# Nanobody swaps against a DUF6881 protein

The target was a DUF6881 domain-containing protein from Pseudomonadota.

Target sequence: MIAIDVAWKHAFDTEPVRLVSVLDRDRYEVRKLEFFRDGRVGFADETRSSQGTALGTVPVPSLVEINEDPEFDAQETTLEMFDTLWSCHVAPIDNLDQA

Starting nanobody, numbered sequentially along the chain: QVQLVESGGGLVQPGGSLRLSCAASGFSISSDEFKLMGWFRQAPGQGLEAVAAIYTRSGKTYYADSVKGRFTISRDNSKNTLYLQMNSLRAEDTAVYYCAANKNKLKTDPGSYDYWGQGTLVTVSS

Backbone model:
């Protein structure tokens, strides 16, 4: 698995300005953090998500392809850095957490 | 006002072919405004499934594993129209097919697509 960190330059109030993702070997998202202009953070994994954030349904393009569009600035990061961000923003699942 | 209108659905026998069209208005499909366009489908009692997508800048395409080699997404910029050519159709391809457009190439879940057509029914049955 790899992790990517993407800045998205836009003027929308309702879209993330930064997307940080863990990708499997086929480049599908398995965990994701979205950072919004107002400071809100969205998350998703295979079992749960915050409102307005969900895992993508197609493979994520290569970093080169993402960066061809000047709206985006994508770079590879580490799984360790992703896990640090995740733990800061996503509460652990408790054993008592029933629907 | 952005509008997407699907056509070309219908009844077809297994092994047959259909071509779906998605006529766009209110934007140019060759513009840089929508980064991703795609086809989704929903079978009775099922959730939405991503079928095919095209990245508008690069022209690069994606297909669900269930349709690879049988379906082809394409576009005709002069007609402002997105297509889905469906060959070797199977009973499991029966669904309502939706065309959709997305301003973001990195948020590709169905809820992140900004505009949707009304859908066209495809039935594959003997």
């Amino acid at each position: 698995m790899i992790a990517i960190d993407v800045a998205w330059k836009h003027a929308f109030d309702t879209e993330p300005v930064r997307l940080v993702s863990v990708l499997d070997r086929d480049r599908y998202e398995v965990r994701k953090l979205e950072f919004f202009r107002d400071g809100r953070v969205g998350f998703a994994d295979e079992t749960r998500s915050s409102q307005g954030t969900a895992l993508g349904t197609v493979p994520v393009p290569s970093l080169v392809e993402i960066n061809e569009d000047p709206e985006f600035d994508a770079q590879e990061t580490t799984l360790e850095m992703f896990d640090t961000l995740w733990s800061c923003h996503v509460a652990p699942i408790d054993n008592l957490d029933q629907a | 006002q952005v509008q997407l209108v699907e056509s070309g659905g219908g009844l077809v026998q297994p092994g047959g072919s259909l071509r779906l069209s998605c006529a766009a208005s209110g934007f140019s499909i060759s513009s840089d405004e929508f980064k991703l366009m795609g086809w989704f489908r929903q079978a009775p009692g099922q959730g939405l499934e991503a079928v095919a997508a095209i990245y508008t800048r690069s022209g690069k395409t994606y297909y669900a594993d269930s349709v690879k080699g049988r379906f082809t997404i394409s576009r005709d910029n002069s007609k402002n129209t997105l297509y889905l050519q469906m060959n070797s159709l199977r009973a499991e391809d029966t669904a309502v097919y939706y065309c959709a457009a997305n301003k973001n190439k990195l948020k590709t879940d169905p809820g992140s697509y900004d505009y949707w057509g009304q859908g066209t029914l495809v039935t594959v049955s003997s």

All structures and binding effects described here were predicted, not measured experimentally.

## CDR3 and the CDR2 tyrosines

The first round made two nanobody swaps, N to H at position 104 and K to L at position 107. N104 had rested on target W8, while K107 touched target P16, salt-bridged E34 and hydrogen-bonded to the G52 backbone. The modelled interaction became much weaker, with no reliable pose. Losing the charge pair was a plausible cause, but the swaps were not separated.

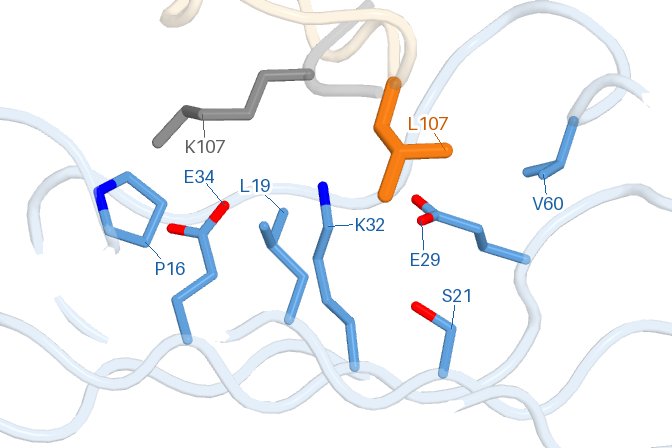
K (gray) to L (orange) at position 107, with target residues including P16 and E34 in blue. Dashes in these pictures mark polar contacts in a single prediction; the description keeps to bonds found in a majority of the models.

Next came T to F at position 108, where threonine lay against target V58 and hydrogen-bonded to T57 through both backbone and side chain. This greatly weakened the modelled interaction. Phenylalanine lacked the side-chain bond, and nanobody L106 lost its backbone bond to target K32, suggesting that the ring displaced the loop.

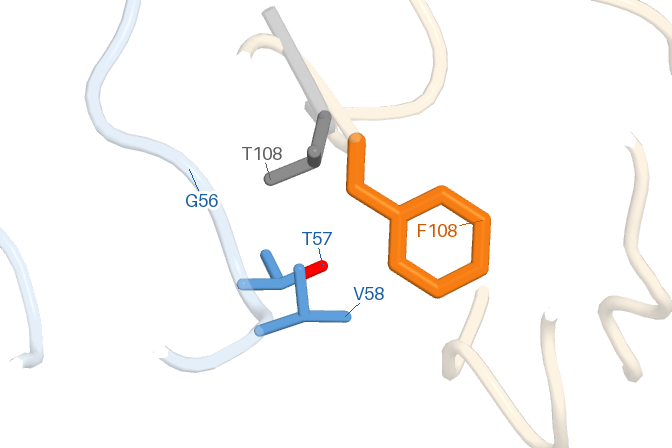
T to F at position 108, beside target G56, T57 and V58.

In CDR2, Y to R at position 62 replaced a ring lying on target V58 and P59. The modelled interaction got weaker. Arginine kept only P59, probably covering this nonpolar patch less well.

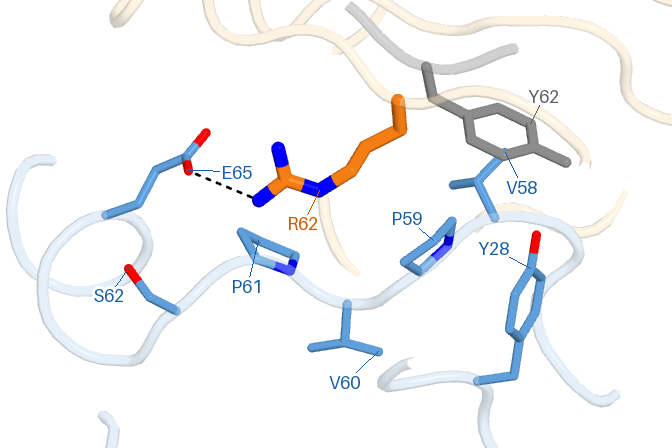
Y to R at position 62, near target V58 and P59.

Y to H at position 55 came with D to N at position 114. Y55 had touched target P61 and hydrogen-bonded to the P59 backbone; D114 sat near the like-charged target E15. The result was a weaker modelled interaction. H55 kept only P61, and N114 grazed E15. The lost bond may have outweighed any relief of repulsion.

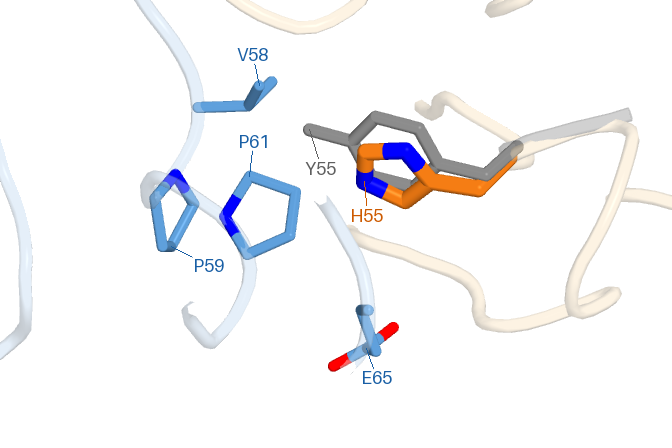
Y to H at position 55, by target P59 and P61.

With D to W at position 109, a short side chain against target A54 became bulky. The modelled interaction weakened sharply. No dependable pose emerged, so crowding was only a guess.

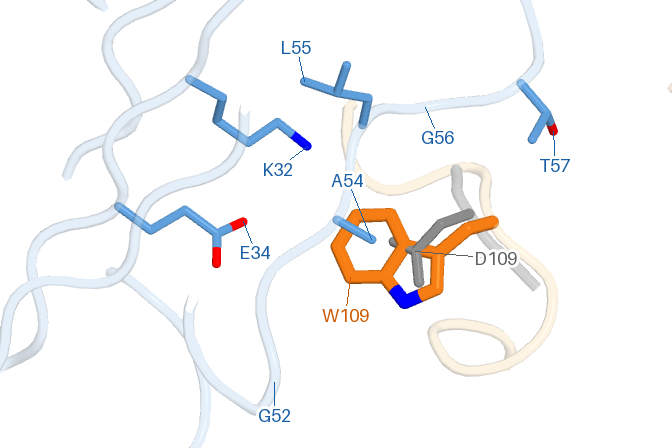
D to W at position 109, near target A54, L55 and G56.

T to R at position 108 again removed the hydroxyl bonded to target T57. Predicted binding was much weaker. Arginine reached target P59 and V60 but abandoned T57, while nanobody L106 lost target K32 and F72. The long side chain apparently unseated its neighbours.

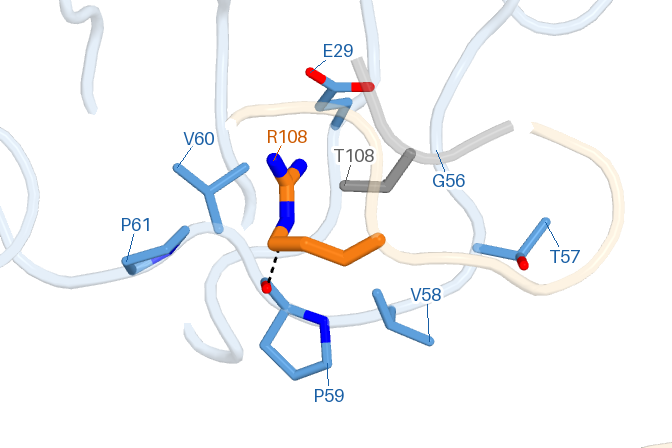
T to R at position 108, along target T57 through P61.

Y to L at position 62 offered target V58 and P59 an aliphatic partner in place of the ring. The modelled interaction came out far weaker, and the nanobody could not be placed reliably. Hydrophobicity alone seemed insufficient here.

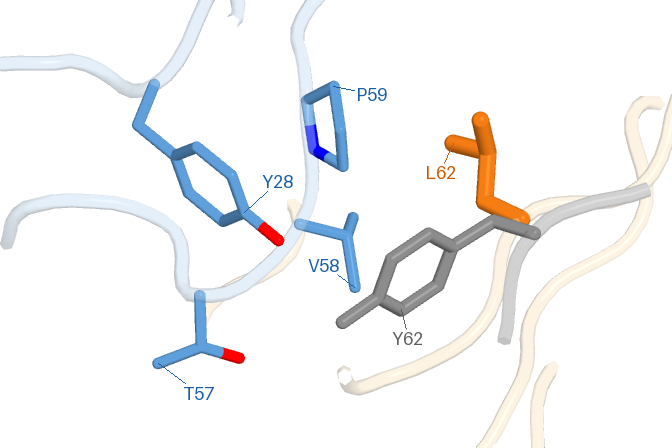
Y to L at position 62, with target Y28, V58 and P59.

L to R at position 106 changed a residue nestled among target V6, I66 and F72. A much weaker modelled interaction followed. There was no trustworthy pose, but burying a charge in that hydrophobic pocket would probably be costly.

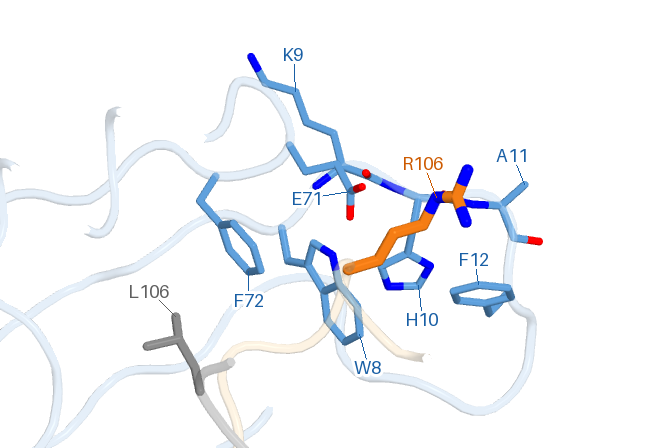
L to R at position 106, laid onto the earlier pose, with target W8, F12 and F72.

Another round combined Y to H at position 62, over target V58 and P59, with D to G at position 109, against target A54. Together they left the modelled interaction far weaker. H62 kept the tyrosine's partners, whereas G109 only brushed target L55 through T57. A smaller ring or a looser loop could have been responsible.

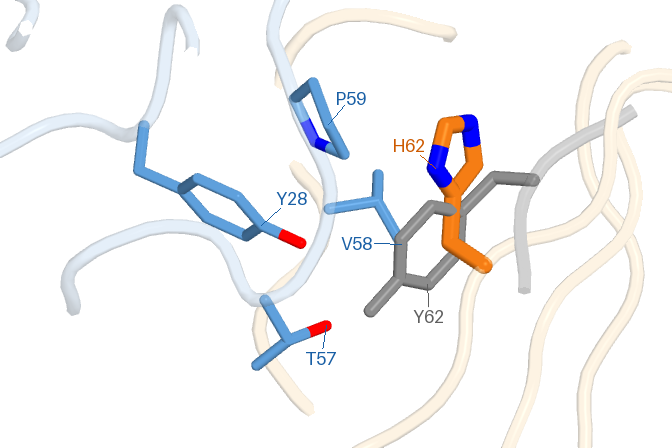
Y to H at position 62, beside target V58 and P59.

## Around the target helix at E65 and I66

The starting sequence, still the working design, next received K to L at position 105. Lysine had touched target I66 and F72 and hydrogen-bonded to the E65 and I66 backbones. The modelled interaction got stronger, and the swap was kept. Leucine lay against F72, and nanobody K60 gained packing on target E65. A nonpolar side chain probably suited this surface well enough to offset the lost bonds.

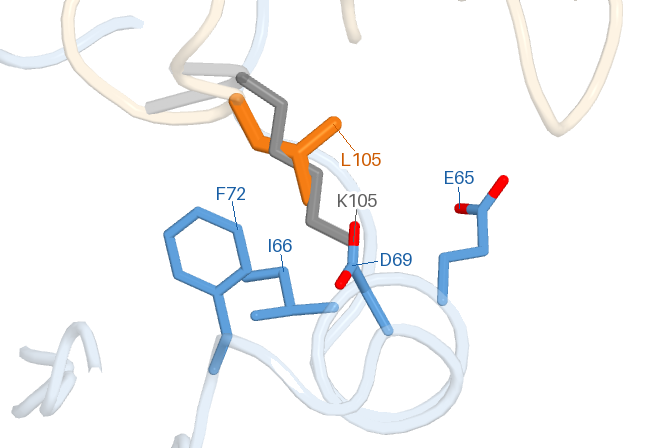
K to L at position 105, with target E65, I66 and F72.

L to N at position 105 then replaced that leucine on target F72. This weakened the modelled interaction. Asparagine scarcely reached target P61 and F72, consistent with a preference for hydrophobic coverage.

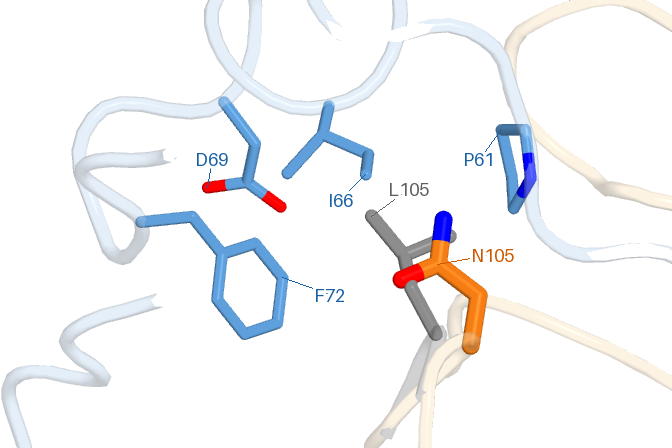
L to N at position 105, near target P61 and F72.

K to N at position 60 removed a salt bridge to target E65. The modelled interaction was essentially unchanged, and the working design retained lysine. Nanobody N60 and S58 hydrogen-bonded to E65, perhaps compensating for the missing charge.

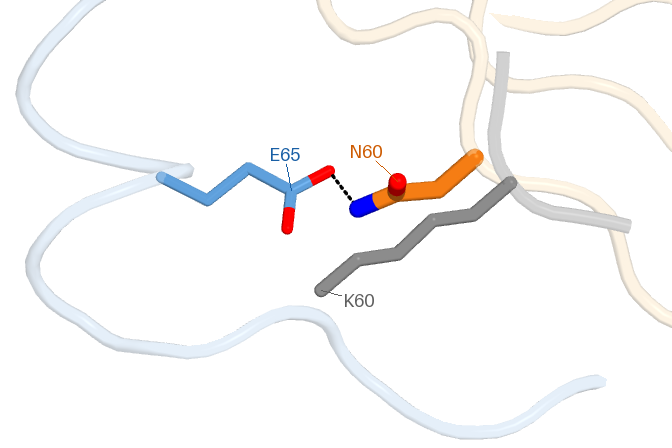
K to N at position 60, opposite target E65.

## The target's T57 to P61 loop and nearby acids

S to G at position 31 was paired with T to S at position 108. S31 had no lasting partner, while T108 held target T57 and V58. The modelled interaction strengthened, and both swaps entered the working design. G31 made no steady contact either. S108 kept the T57 bonds and added one to the V58 backbone, and nanobody K107 traded its bond to target G52 for a salt bridge with E15. Serine's fit seemed the likelier explanation, though neither swap was tested alone.

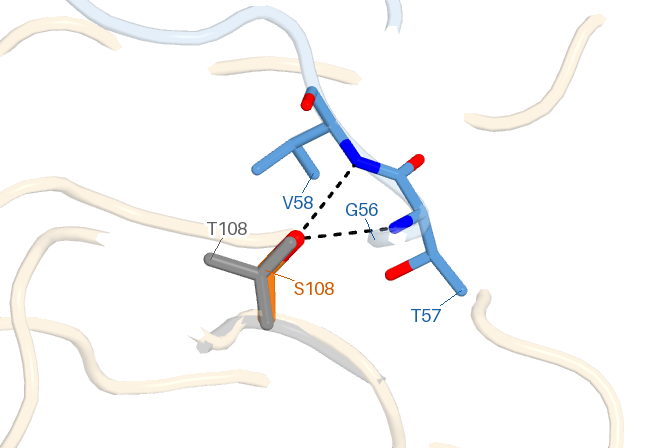
T to S at position 108, against target T57 and V58.

K to Y at position 107 and D to N at position 109 followed. Lysine had bridged target E15 and E34, and aspartate touched target A54. The modelled interaction was much weaker. Y107 hydrogen-bonded to E34 and N109 to the A54 backbone, but these neutral bonds probably could not replace the salt bridges. Nanobody L106 also lost target K32.

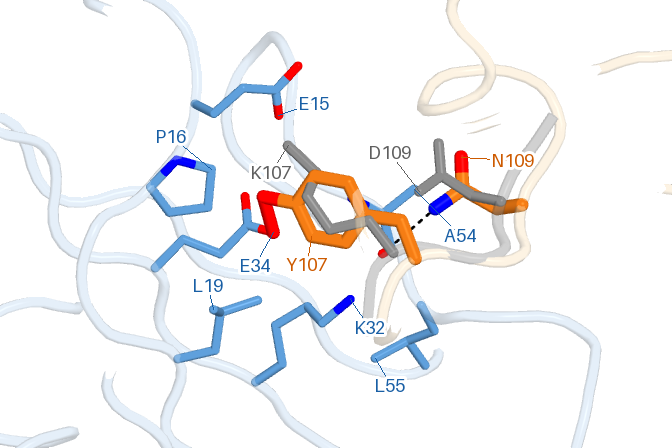
K to Y at position 107 and D to N at position 109, with target E15, E34 and A54.

Y to Q at position 55 took away a ring that rested on target V58 and P61 and bonded to the P59 backbone. Predicted binding weakened. Glutamine merely skimmed target P61 and E65, and nanobody L105 slipped off target I66 and F72, suggesting that the tyrosine also helped seat CDR3.

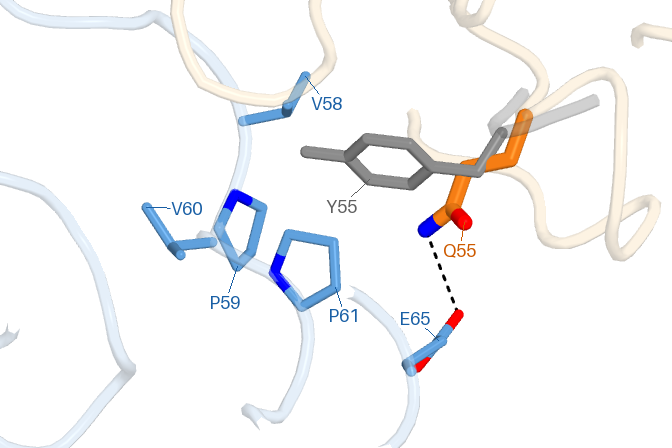
Y to Q at position 55, near target V58, P59 and P61.

The next round made L to I at position 105, amid target P61, I66 and F72, and S to N at position 108, where serine bonded to target T57 and V58. The pair greatly weakened the modelled interaction. I105 lost P61; N108 preserved the bonds and added packing, but nanobody K107 lost target E15. Branching at 105 or bulk at 108 may have shifted the loop.

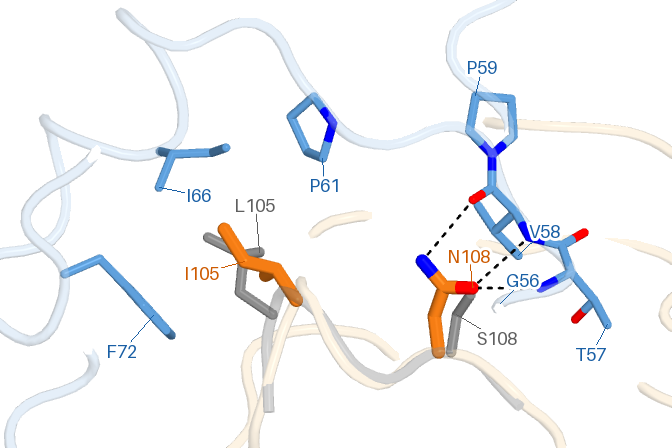
L to I at position 105 and S to N at position 108, with target T57, V58, I66 and F72.

## CDR3 from target W8 to the hydrophobic pocket

N to H at position 104, on target W8, was now tried alone. It gave a stronger modelled interaction and joined the working design. Histidine kept W8 and both touched and hydrogen-bonded to target E15, while nanobody L36 reached target V58. These gains apparently outweighed losses that included the bridge from nanobody K35 to target E71. In hindsight, leucine at 107 probably caused the first round's decline, although the surrounding sequence had since changed.

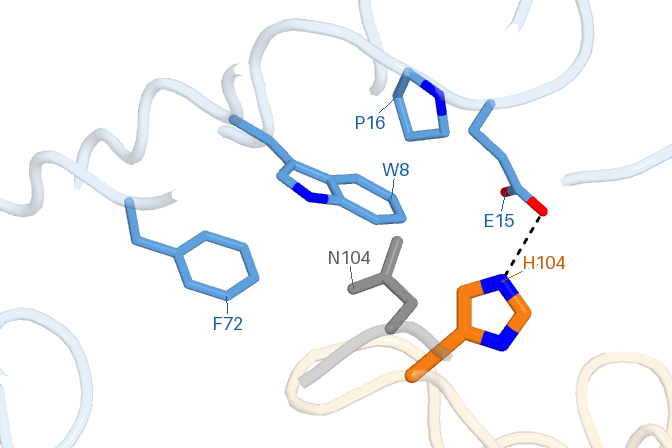
N to H at position 104, beside target W8 and E15.

S to G at position 108 deleted the hydroxyl bonded to the target's T57 and V58 backbones. The modelled interaction turned far weaker. Glycine held T57 through its main chain only, and nanobody L36, Y55 and Y62 all lost V58. The hydroxyl had probably pinned this target loop in place.

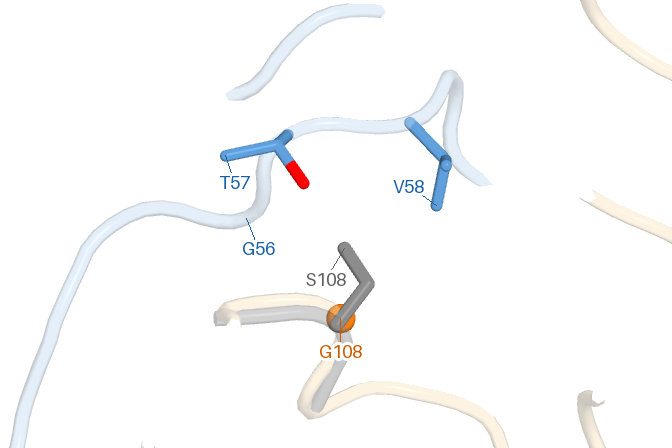
S to G at position 108, by target G56, T57 and V58.

L to V at position 105 and L to Y at position 106 changed both leucines on target I66 and F72. Predicted binding became much weaker. V105 retained only target P61, while Y106 added target L19 and V60 but lost the backbone bond to K32. Valine may have been too short, or tyrosine too large to seat properly.

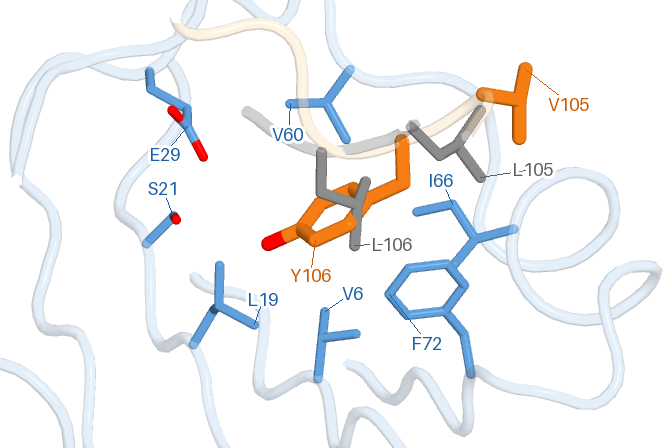
L to V at position 105 and L to Y at position 106, among target V6, L19, I66 and F72.

## The whole interface

The best design carried G31, H104, L105 and S108. Its modelled interaction was much stronger than the starting nanobody's, and its interface was confidently predicted.

Final sequence: QVQLVESGGGLVQPGGSLRLSCAASGFSISGDEFKLMGWFRQAPGQGLEAVAAIYTRSGKTYYADSVKGRFTISRDNSKNTLYLQMNSLRAEDTAVYYCAANKHLLKSDPGSYDYWGQGTLVTVSS

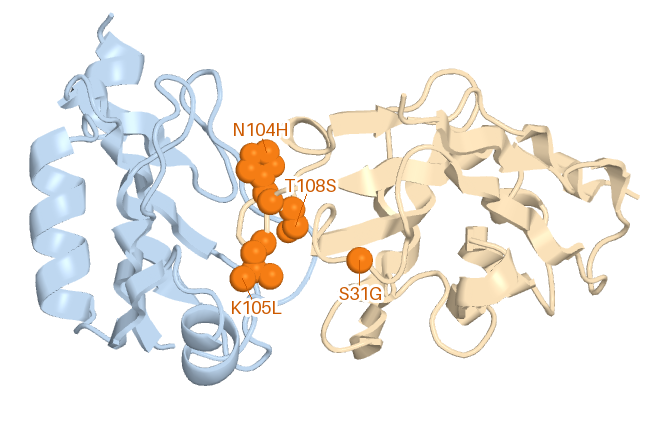
The final complex, with the target pale blue, the nanobody pale orange and its changed side chains as orange spheres.

The predictions favored a binder anchored by CDR3: histidine at 104 against target W8 and E15, leucines at 105 and 106 on the hydrophobic surface around target I66 and F72, and a positive charge at 107 for target E15 and E34. Position 108 did best with a small hydroxyl side chain bonding to the target backbone. In CDR2, tyrosines at 55 and 62 were preferred over the target's V58 to P61 stretch, while position 60 accepted lysine or asparagine.

The predictions disfavored charge at 106, bulk or glycine at 108, and replacing either tyrosine. Every variant lacking nanobody K107 or D109 also fared much worse, though most carried a second swap.